User: The target is a CopY family transcriptional regulator from Streptomyces.

Target sequence: MTLGALESAVMRVCWEVQAPVTVRAVLDRLNEGRERPLAYTTVMTVMTRLAEKRLLDRAIQGRGYAYTAAVADEAAIAVREVLRAHGDAAVAHFAAEASLDPQLRDRLRRLLEQSP

Starting nanobody, numbered sequentially along the chain: QVQLVESGGGLVQPGGSLRLSCAASGFTFSDYNMIWVRQAPGKGPEWIAYIKADGSIRRDDSTKGRFTISRDNAKNTLYLQMTSLKPEDTALYYCARQDRLGGPFAYRGPGTQVTVSS

Here is the predicted structure of the unmutated complex.
Amino acid sequence: MTLGALESAVMRVCWEVQAPVTVRAVLDRLNEGRERPLAYTTVMTVMTRLAEKRLLDRAIQGRGYAYTAAVADEAAIAVREVLRAHGDAAVAHFAAEASLDPQLRDRLRRLLEQSP
Amino acid sequence: QVQLVESGGGLVQPGGSLRLSCAASGFTFSDYNMIWVRQAPGKGPEWIAYIKADGSIRRDDSTKGRFTISRDNAKNTLYLQMTSLKPEDTALYYCARQDRLGGPFAYRGPGTQVTVSS
Repeated sequence: MTLGALESAVMRVCWEVQAPVTVRAVLDRLNEGRERPLAYTTVMTVMTRLAEKRLLDRAIQGRGYAYTAAVADEAAIAVREVLRAHGDAAVAHFAAEASLDPQLRDRLRRLLEQSP
Repeated sequence: QVQLVESGGGLVQPGGSLRLSCAASGFTFSDYNMIWVRQAPGKGPEWIAYIKADGSIRRDDSTKGRFTISRDNAKNTLYLQMTSLKPEDTALYYCARQDRLGGPFAYRGPGTQVTVSS
């Protein structure tokens, strides 16, 4: 499973801004230079769906909501999808790749020790 | 390990002031964007103020300039100066670190309670 083009564009805006954003702020950014602007409701629907997928987090901001990325980058999305789709088999293959590359194996071990 | 520890909360009368601190360790504090969030009982989280690594600030207008975020990178500490406190400011206040490249605010502290009451 992959993100659609608009979903990906929204995520890139959220990563680029690096601060909580409203639907309006994302809409305005996406419409920069567009000949046919996106509707507010279209972007709102996409952002709601991304929050349901836990790719965005939502928090109160004044009378409404702001959104922030819930994942660090597209790599995090890709890993989540592989694990969802293939479960233990994906874990086994990640382990196999790591055992062929000692540098990767050491990096993975250190990252796991840093986990909160 | 990444750690964030808030302090400076307590019981204060309406109109009073508090300065909250968030001591950071286990990472290069100066590289990361930080946020203060509060959560009152029975309510969802509310972001209060956001400060980027470069010092630029965004804050929620609902505090009407009463709260000021700042950071001291030499001391690895984030601050929230709170003035003219009101009963509706009663909440658990916590700091959080944004992950790299505009990612999630995944690392947060346990929070410090602020109670504003006569």

Model: All structures and outcomes here are computed predictions, not experimental measurements.

User: What does P104→V, in the binder's CDR3 loop, do in the first round?

Model: It comes out behind the starting design in the prediction. Neither version has a reliable placement on the target, so contacts cannot explain the difference.

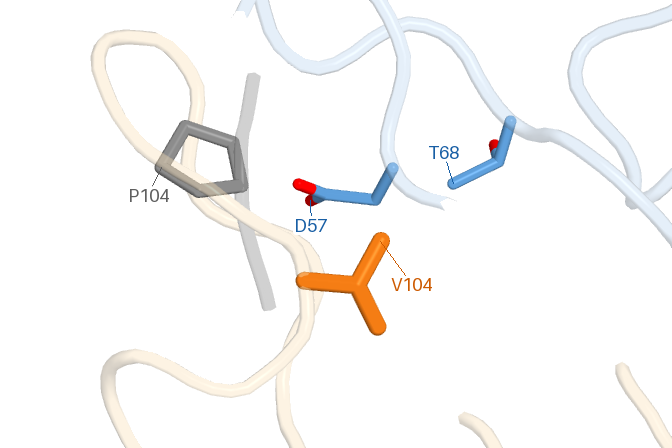
P104→V with the old binder laid onto the new pose, showing the old side chain in gray, the new one in orange, and target D57 and T68 in blue. Dashes in these pictures mark polar contacts in a single prediction; the text follows the consensus of the predictions, so the two can differ.

User: What about G102→A in the same loop?

Model: This variant is predicted to bind more weakly than the start. Alanine restricts the backbone more than glycine, but with both poses uncertain, the cause is unclear.

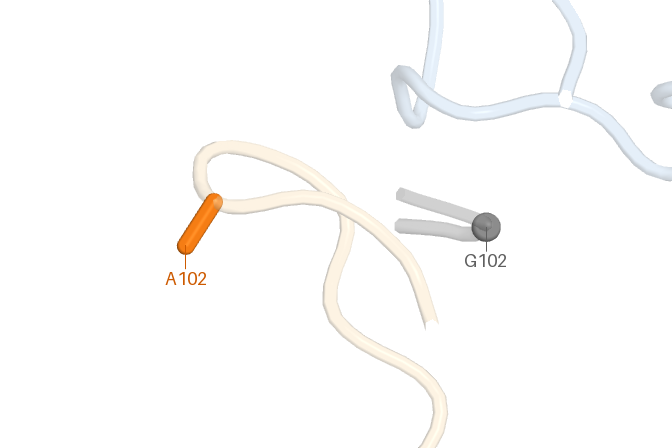
G102→A with the old binder laid onto the new pose, and no target residue near enough to draw.

User: And P104→W?

Model: Tryptophan also falls behind the start in the prediction. Despite its broad aromatic surface, the binder still finds no definite site.

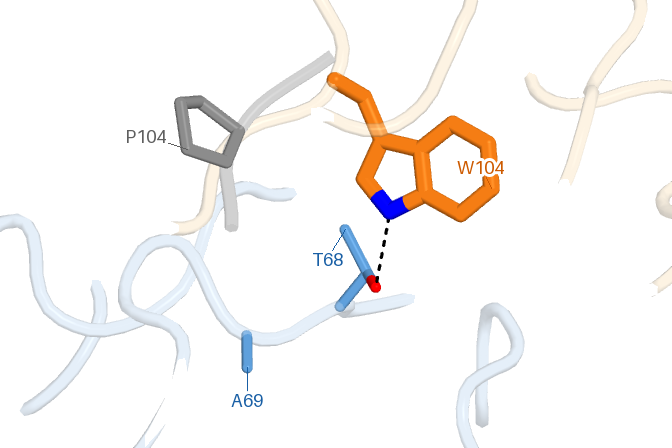
P104→W near target T68 and A69, with the old binder overlaid on the new pose.

User: How does P104→G fare?

Model: Predicted binding is weaker than for the start. Swapping rigid proline for flexible glycine leaves the placement unresolved.

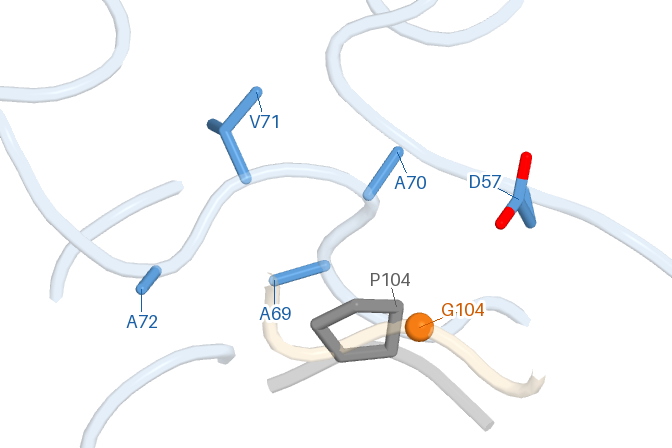
P104→G with target D57 and A69 through A72.

User: And P104→Y?

Model: It comes out behind in the prediction, again without a dependable pose, so the start remains the running best. Since small, branched and aromatic replacements all lose, proline may help shape the loop.

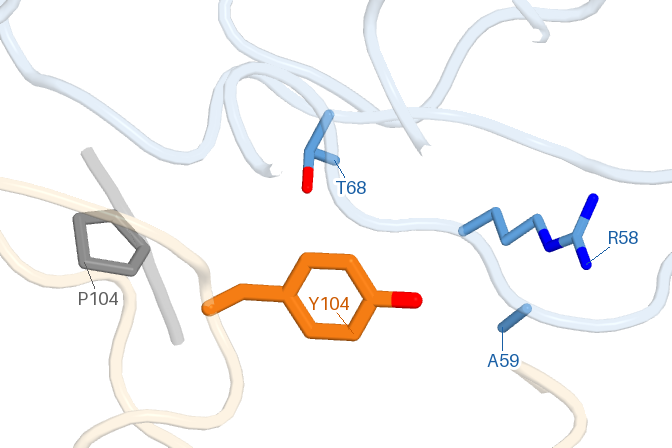
P104→Y near target R58, A59 and T68, with the old binder overlaid on the new pose.

User: What happens with Y50→W/D99→N, in CDR2 and CDR3?

Model: The pair comes out ahead in the prediction and becomes the running best. The previously unplaced binder now has a defined pose. Its W50 lies against target Q18, A19 and P20 and hydrogen-bonds to the backbone of Q18, while its N99 rests against target P116.

The larger indole ring plausibly suits the nonpolar alanine and proline surface, and asparagine removes a negative charge near the end of the target chain. The substitutions arrive together, so neither gets the credit alone.

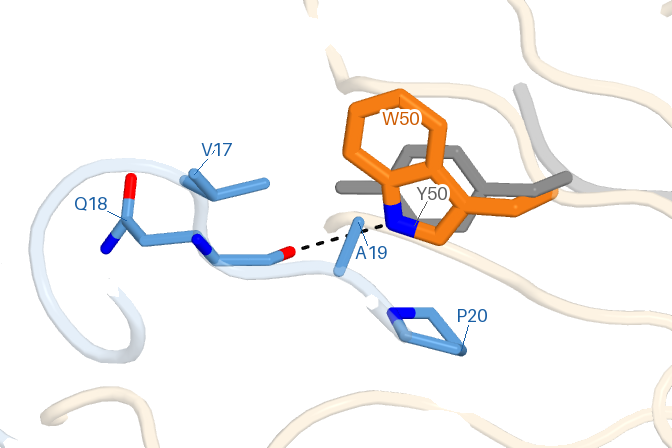
Y50→W beside target V17, Q18, A19 and P20.

User: On that design, what does R100→Q/G102→Y do in CDR3?

Model: It is predicted to bind far more weakly. In the running best, binder R100 hydrogen-bonds to target Q114 and pairs backbone to backbone with target P116, while binder G102 grazes target A72. The variant has no reliable pose. Lost arginine reach or added tyrosine bulk could be responsible.

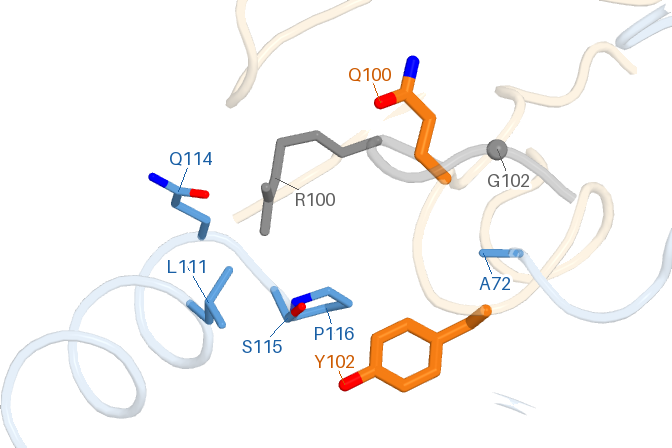
R100→Q/G102→Y with target A72, L111 and Q114 through P116.

User: What about G103→Y, one step along the loop?

Model: The prediction puts it far behind. Binder G103 lightly brushes target T68, A69, V71 and A72, and with tyrosine the placement becomes uncertain. There may be no room for a ring so close to the target.

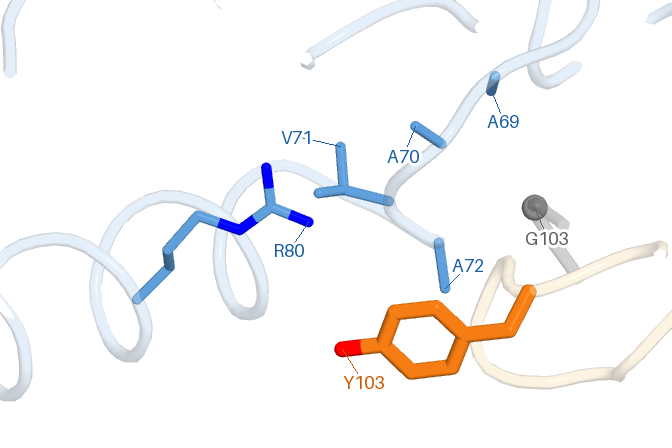
G103→Y laid onto the earlier pose, near target A69 through A72 and R80.

User: How does N99→P compare?

Model: Binding is predicted to be weaker. Binder N99 leans on target P116, whereas proline keeps no consistent contact, and neighbouring binder R100 loses its hydrogen bond to target Q114. Proline's constrained backbone may shift this stretch of CDR3.

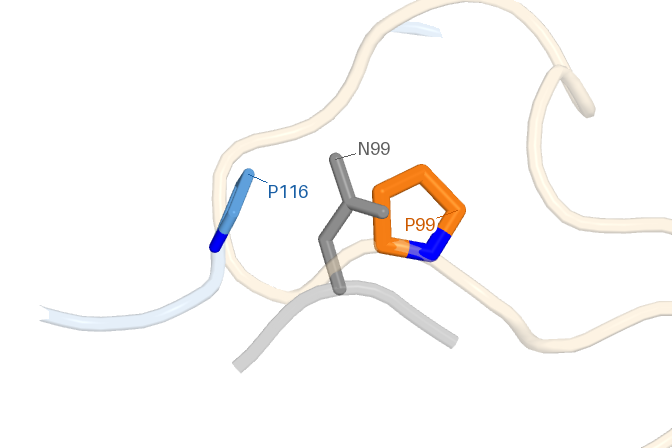
N99→P beside target P116.

User: And W50→E/G102→H?

Model: That pair lands far behind in the prediction. Binder W50's contacts with target Q18 through P20, and binder G102's faint touch on target A72, give way to an uncertain pose. Charged glutamate seems a poor match for a nonpolar patch, but histidine could also crowd CDR3, and this round cannot separate them.

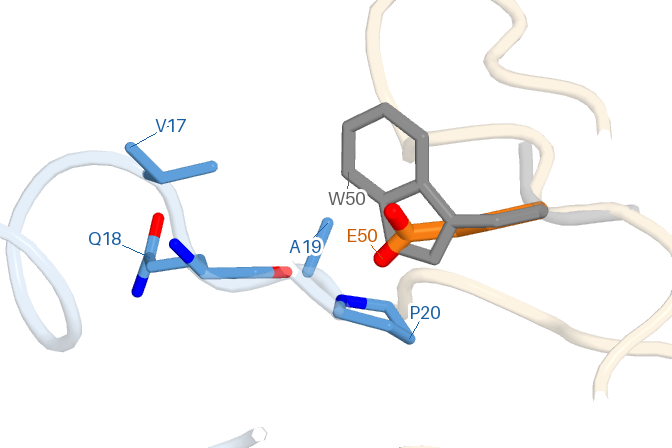
W50→E laid onto the earlier pose, beside target V17 through P20.

User: What does I35→Y do in CDR1?

Model: It is predicted to bind much more weakly. Binder I35 sits against target P20, and the tyrosine variant cannot be placed reliably. Binder W50 touches that same proline, so a larger ring may crowd a space that isoleucine already fills.

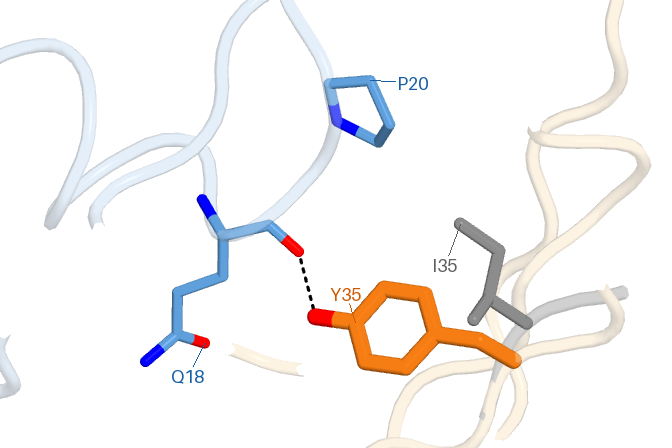
I35→Y with target Q18 and P20.

User: Back in CDR3, what about G103→R?

Model: Arginine comes out far behind in the prediction. Glycine's glancing contacts around target A69 and V71 are replaced by no clear binding mode. Tyrosine and arginine differ chemically yet both lose heavily, suggesting that this position needs glycine's small size or backbone freedom.

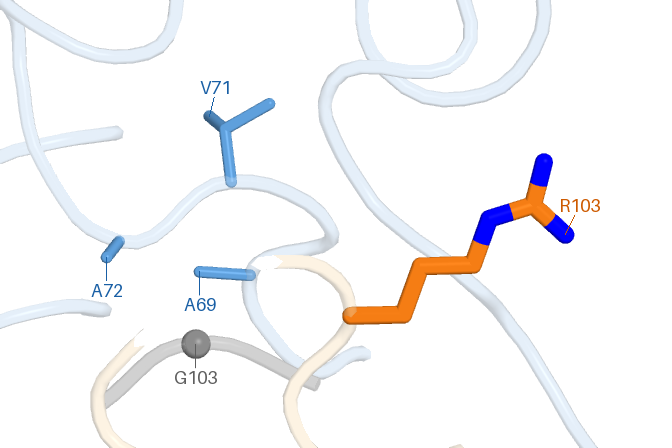
G103→R laid onto the earlier pose, near target A69, V71 and A72.

User: And N99→F?

Model: It falls behind the running best in the prediction. Phenylalanine contacts target A72 in place of P116, and binder R100 loses its hydrogen bonds to target Q114 and P116. As with proline, the cost may come from disturbing the arginine next door.

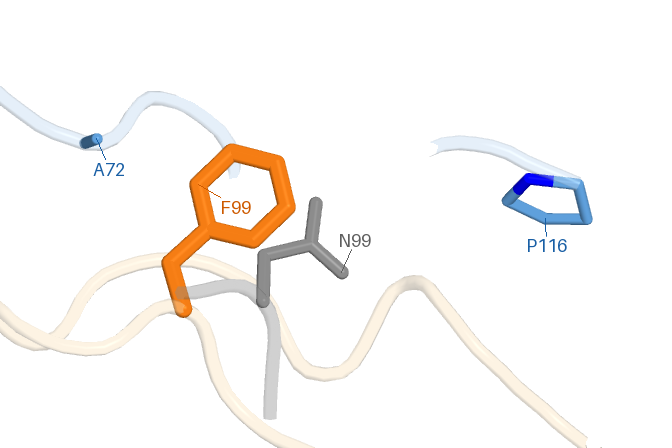
N99→F with target A72 and P116.

User: How does R58→Y in CDR2 fare?

Model: It is predicted to bind more tightly and is carried forward. Binder R58 hydrogen-bonds to the backbone of target P20. Tyrosine instead lies against target A19 and P20 and hydrogen-bonds to target Q61. A ring for the nonpolar patch and a hydroxyl for the nearby amide appear to outweigh the losses, which include a backbone hydrogen bond between binder W47 and target I60.

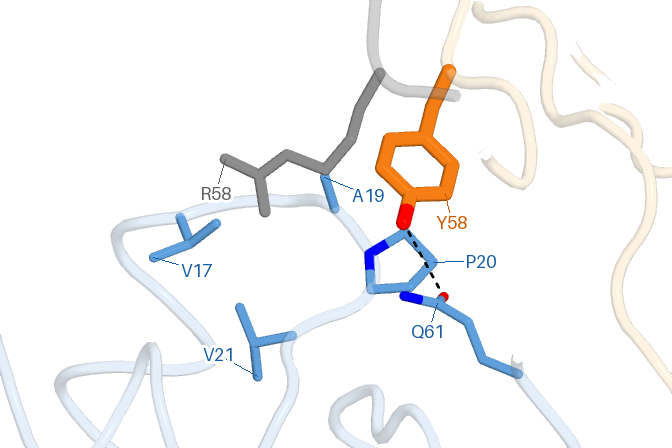
R58→Y with target V17, A19, P20, V21 and Q61.

User: With that in place, what does N99→Y/R100→D do?

Model: Predicted binding is far weaker. In the running best, binder N99 only skims target P116, but binder R100 hydrogen-bonds to target Q114 and the backbones of S115 and P116. The variant lacks a trustworthy pose. Aspartate reverses the charge and cannot donate hydrogen bonds as arginine's side chain does, though the tyrosine may contribute too.

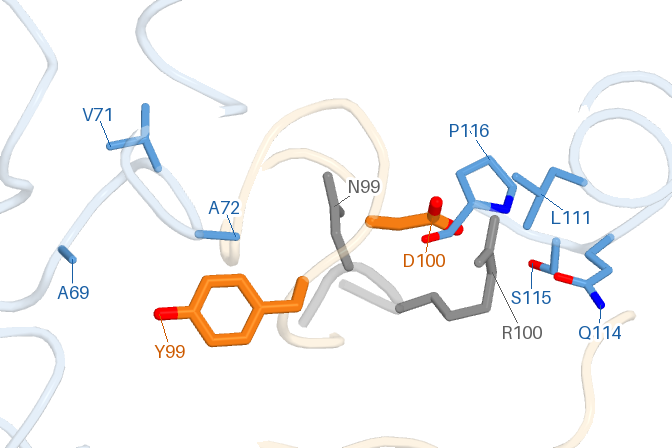
N99→Y/R100→D laid onto the earlier pose, with target residues including A72, L111 and Q114 through P116.

User: What about K52→Y in CDR2?

Model: This comes out ahead in the prediction and becomes the running best. Lysine and tyrosine both hydrogen-bond to the backbone of target Q18. Elsewhere, binder R97 loses its hydrogen bond to target S115, and binder R100 its backbone bond to target P116. The contacts do not explain the gain, although a stiffer side chain might hold the bond to Q18 more steadily.

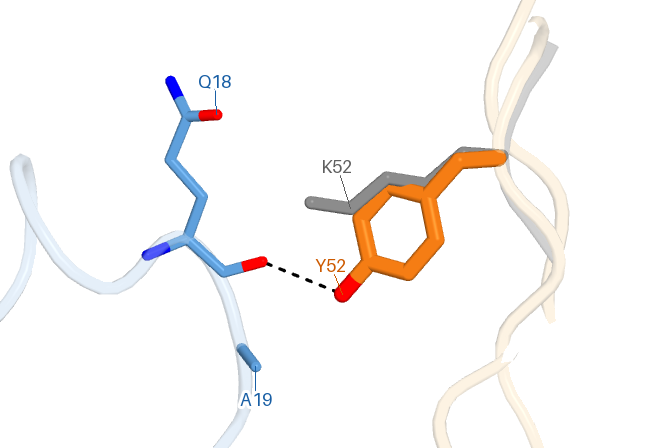
K52→Y beside target Q18 and A19.

User: And Y58→F?

Model: Phenylalanine is predicted to bind far more weakly. It keeps the ring contacts with target A19 and P20 but lacks the hydroxyl that bonds to target Q61. Binder R100 also loses its hydrogen bond to the backbone of target L111 while gaining contact with target Q114. Only the hydroxyl is removed, so it appears important, probably through Q61 and perhaps by steadying the whole pose.

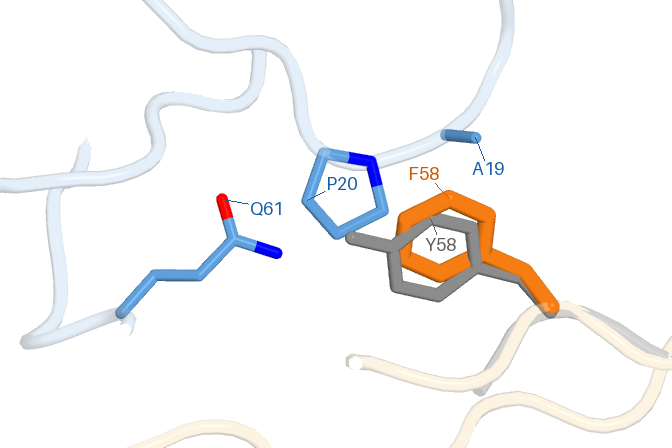
Y58→F with target A19, P20 and Q61.

User: What does R100→W do?

Model: It comes out far behind in the prediction. Binder R100 hydrogen-bonds to the backbones of target L111 and S115, and with tryptophan no dependable pose remains. Arginine's long, flexible side chain can reach separate carbonyls, which a rigid indole probably cannot. That also fits the losses in the paired rounds with glutamine and aspartate here.

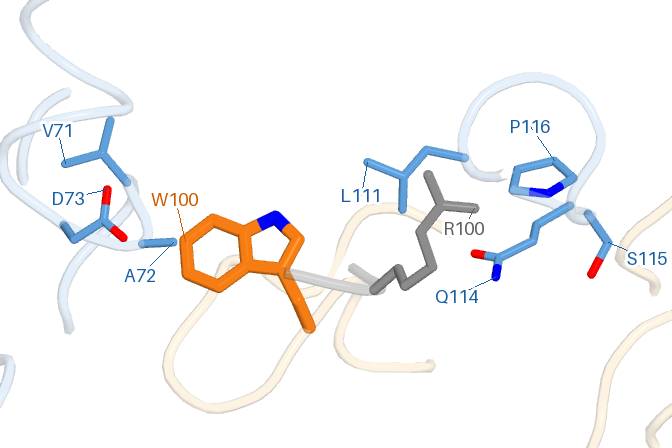
R100→W laid onto the earlier pose, near target V71 through D73, L111 and Q114 through P116.

User: Which design is best overall?

Model: The one carrying Y50→W/K52→Y/R58→Y/D99→N. It is predicted to bind far more tightly than the start, with a confidently modelled interface.

Its sequence: QVQLVESGGGLVQPGGSLRLSCAASGFTFSDYNMIWVRQAPGKGPEWIAWIYADGSIYRDDSTKGRFTISRDNAKNTLYLQMTSLKPEDTALYYCARQNRLGGPFAYRGPGTQVTVSS

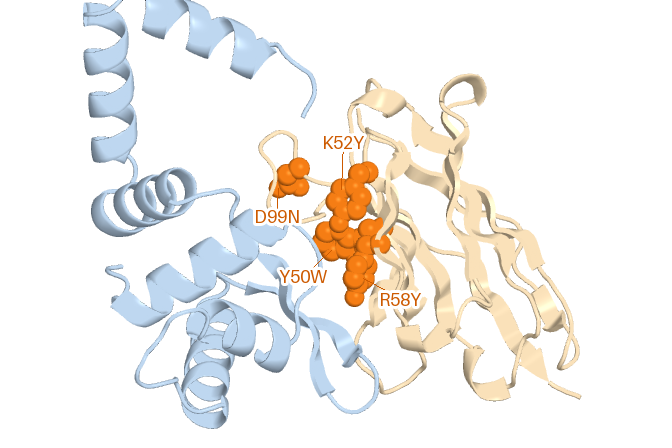
The whole final complex, with the target in pale blue, the binder in pale orange and side chains that differ from the start as orange spheres.

User: What does this target want from a binder?

Model: The predictions favor aromatic CDR2 side chains around the target's Q18 to P20 loop. Binder W50 covers target A19, P20 and T68, binder Y52 bonds to the backbone of target Q18, and binder Y58 combines ring contact on that loop with a hydrogen bond to target Q61.

The framework meets the target's strands, although no round tests those binder positions. Binder W47 lies across target P20, D57 to A59 and A66 to T68, and binder P45 pairs its backbone with target I60.

At the end of the target chain, the predictions favor arginine at binder position 100, bonding to the backbones of target L111 and S115. Binder R97 bonds to the backbone of target P116, while binder V2 and Y107 rest against that proline.

They also favor keeping the binder's compact residues: I35, N99, G102, G103 and P104, which touches target A70. The binder changes they disfavor are added bulk at 35 or 103, proline or phenylalanine at 99, replacement of R100, and loss of the Y58 hydroxyl.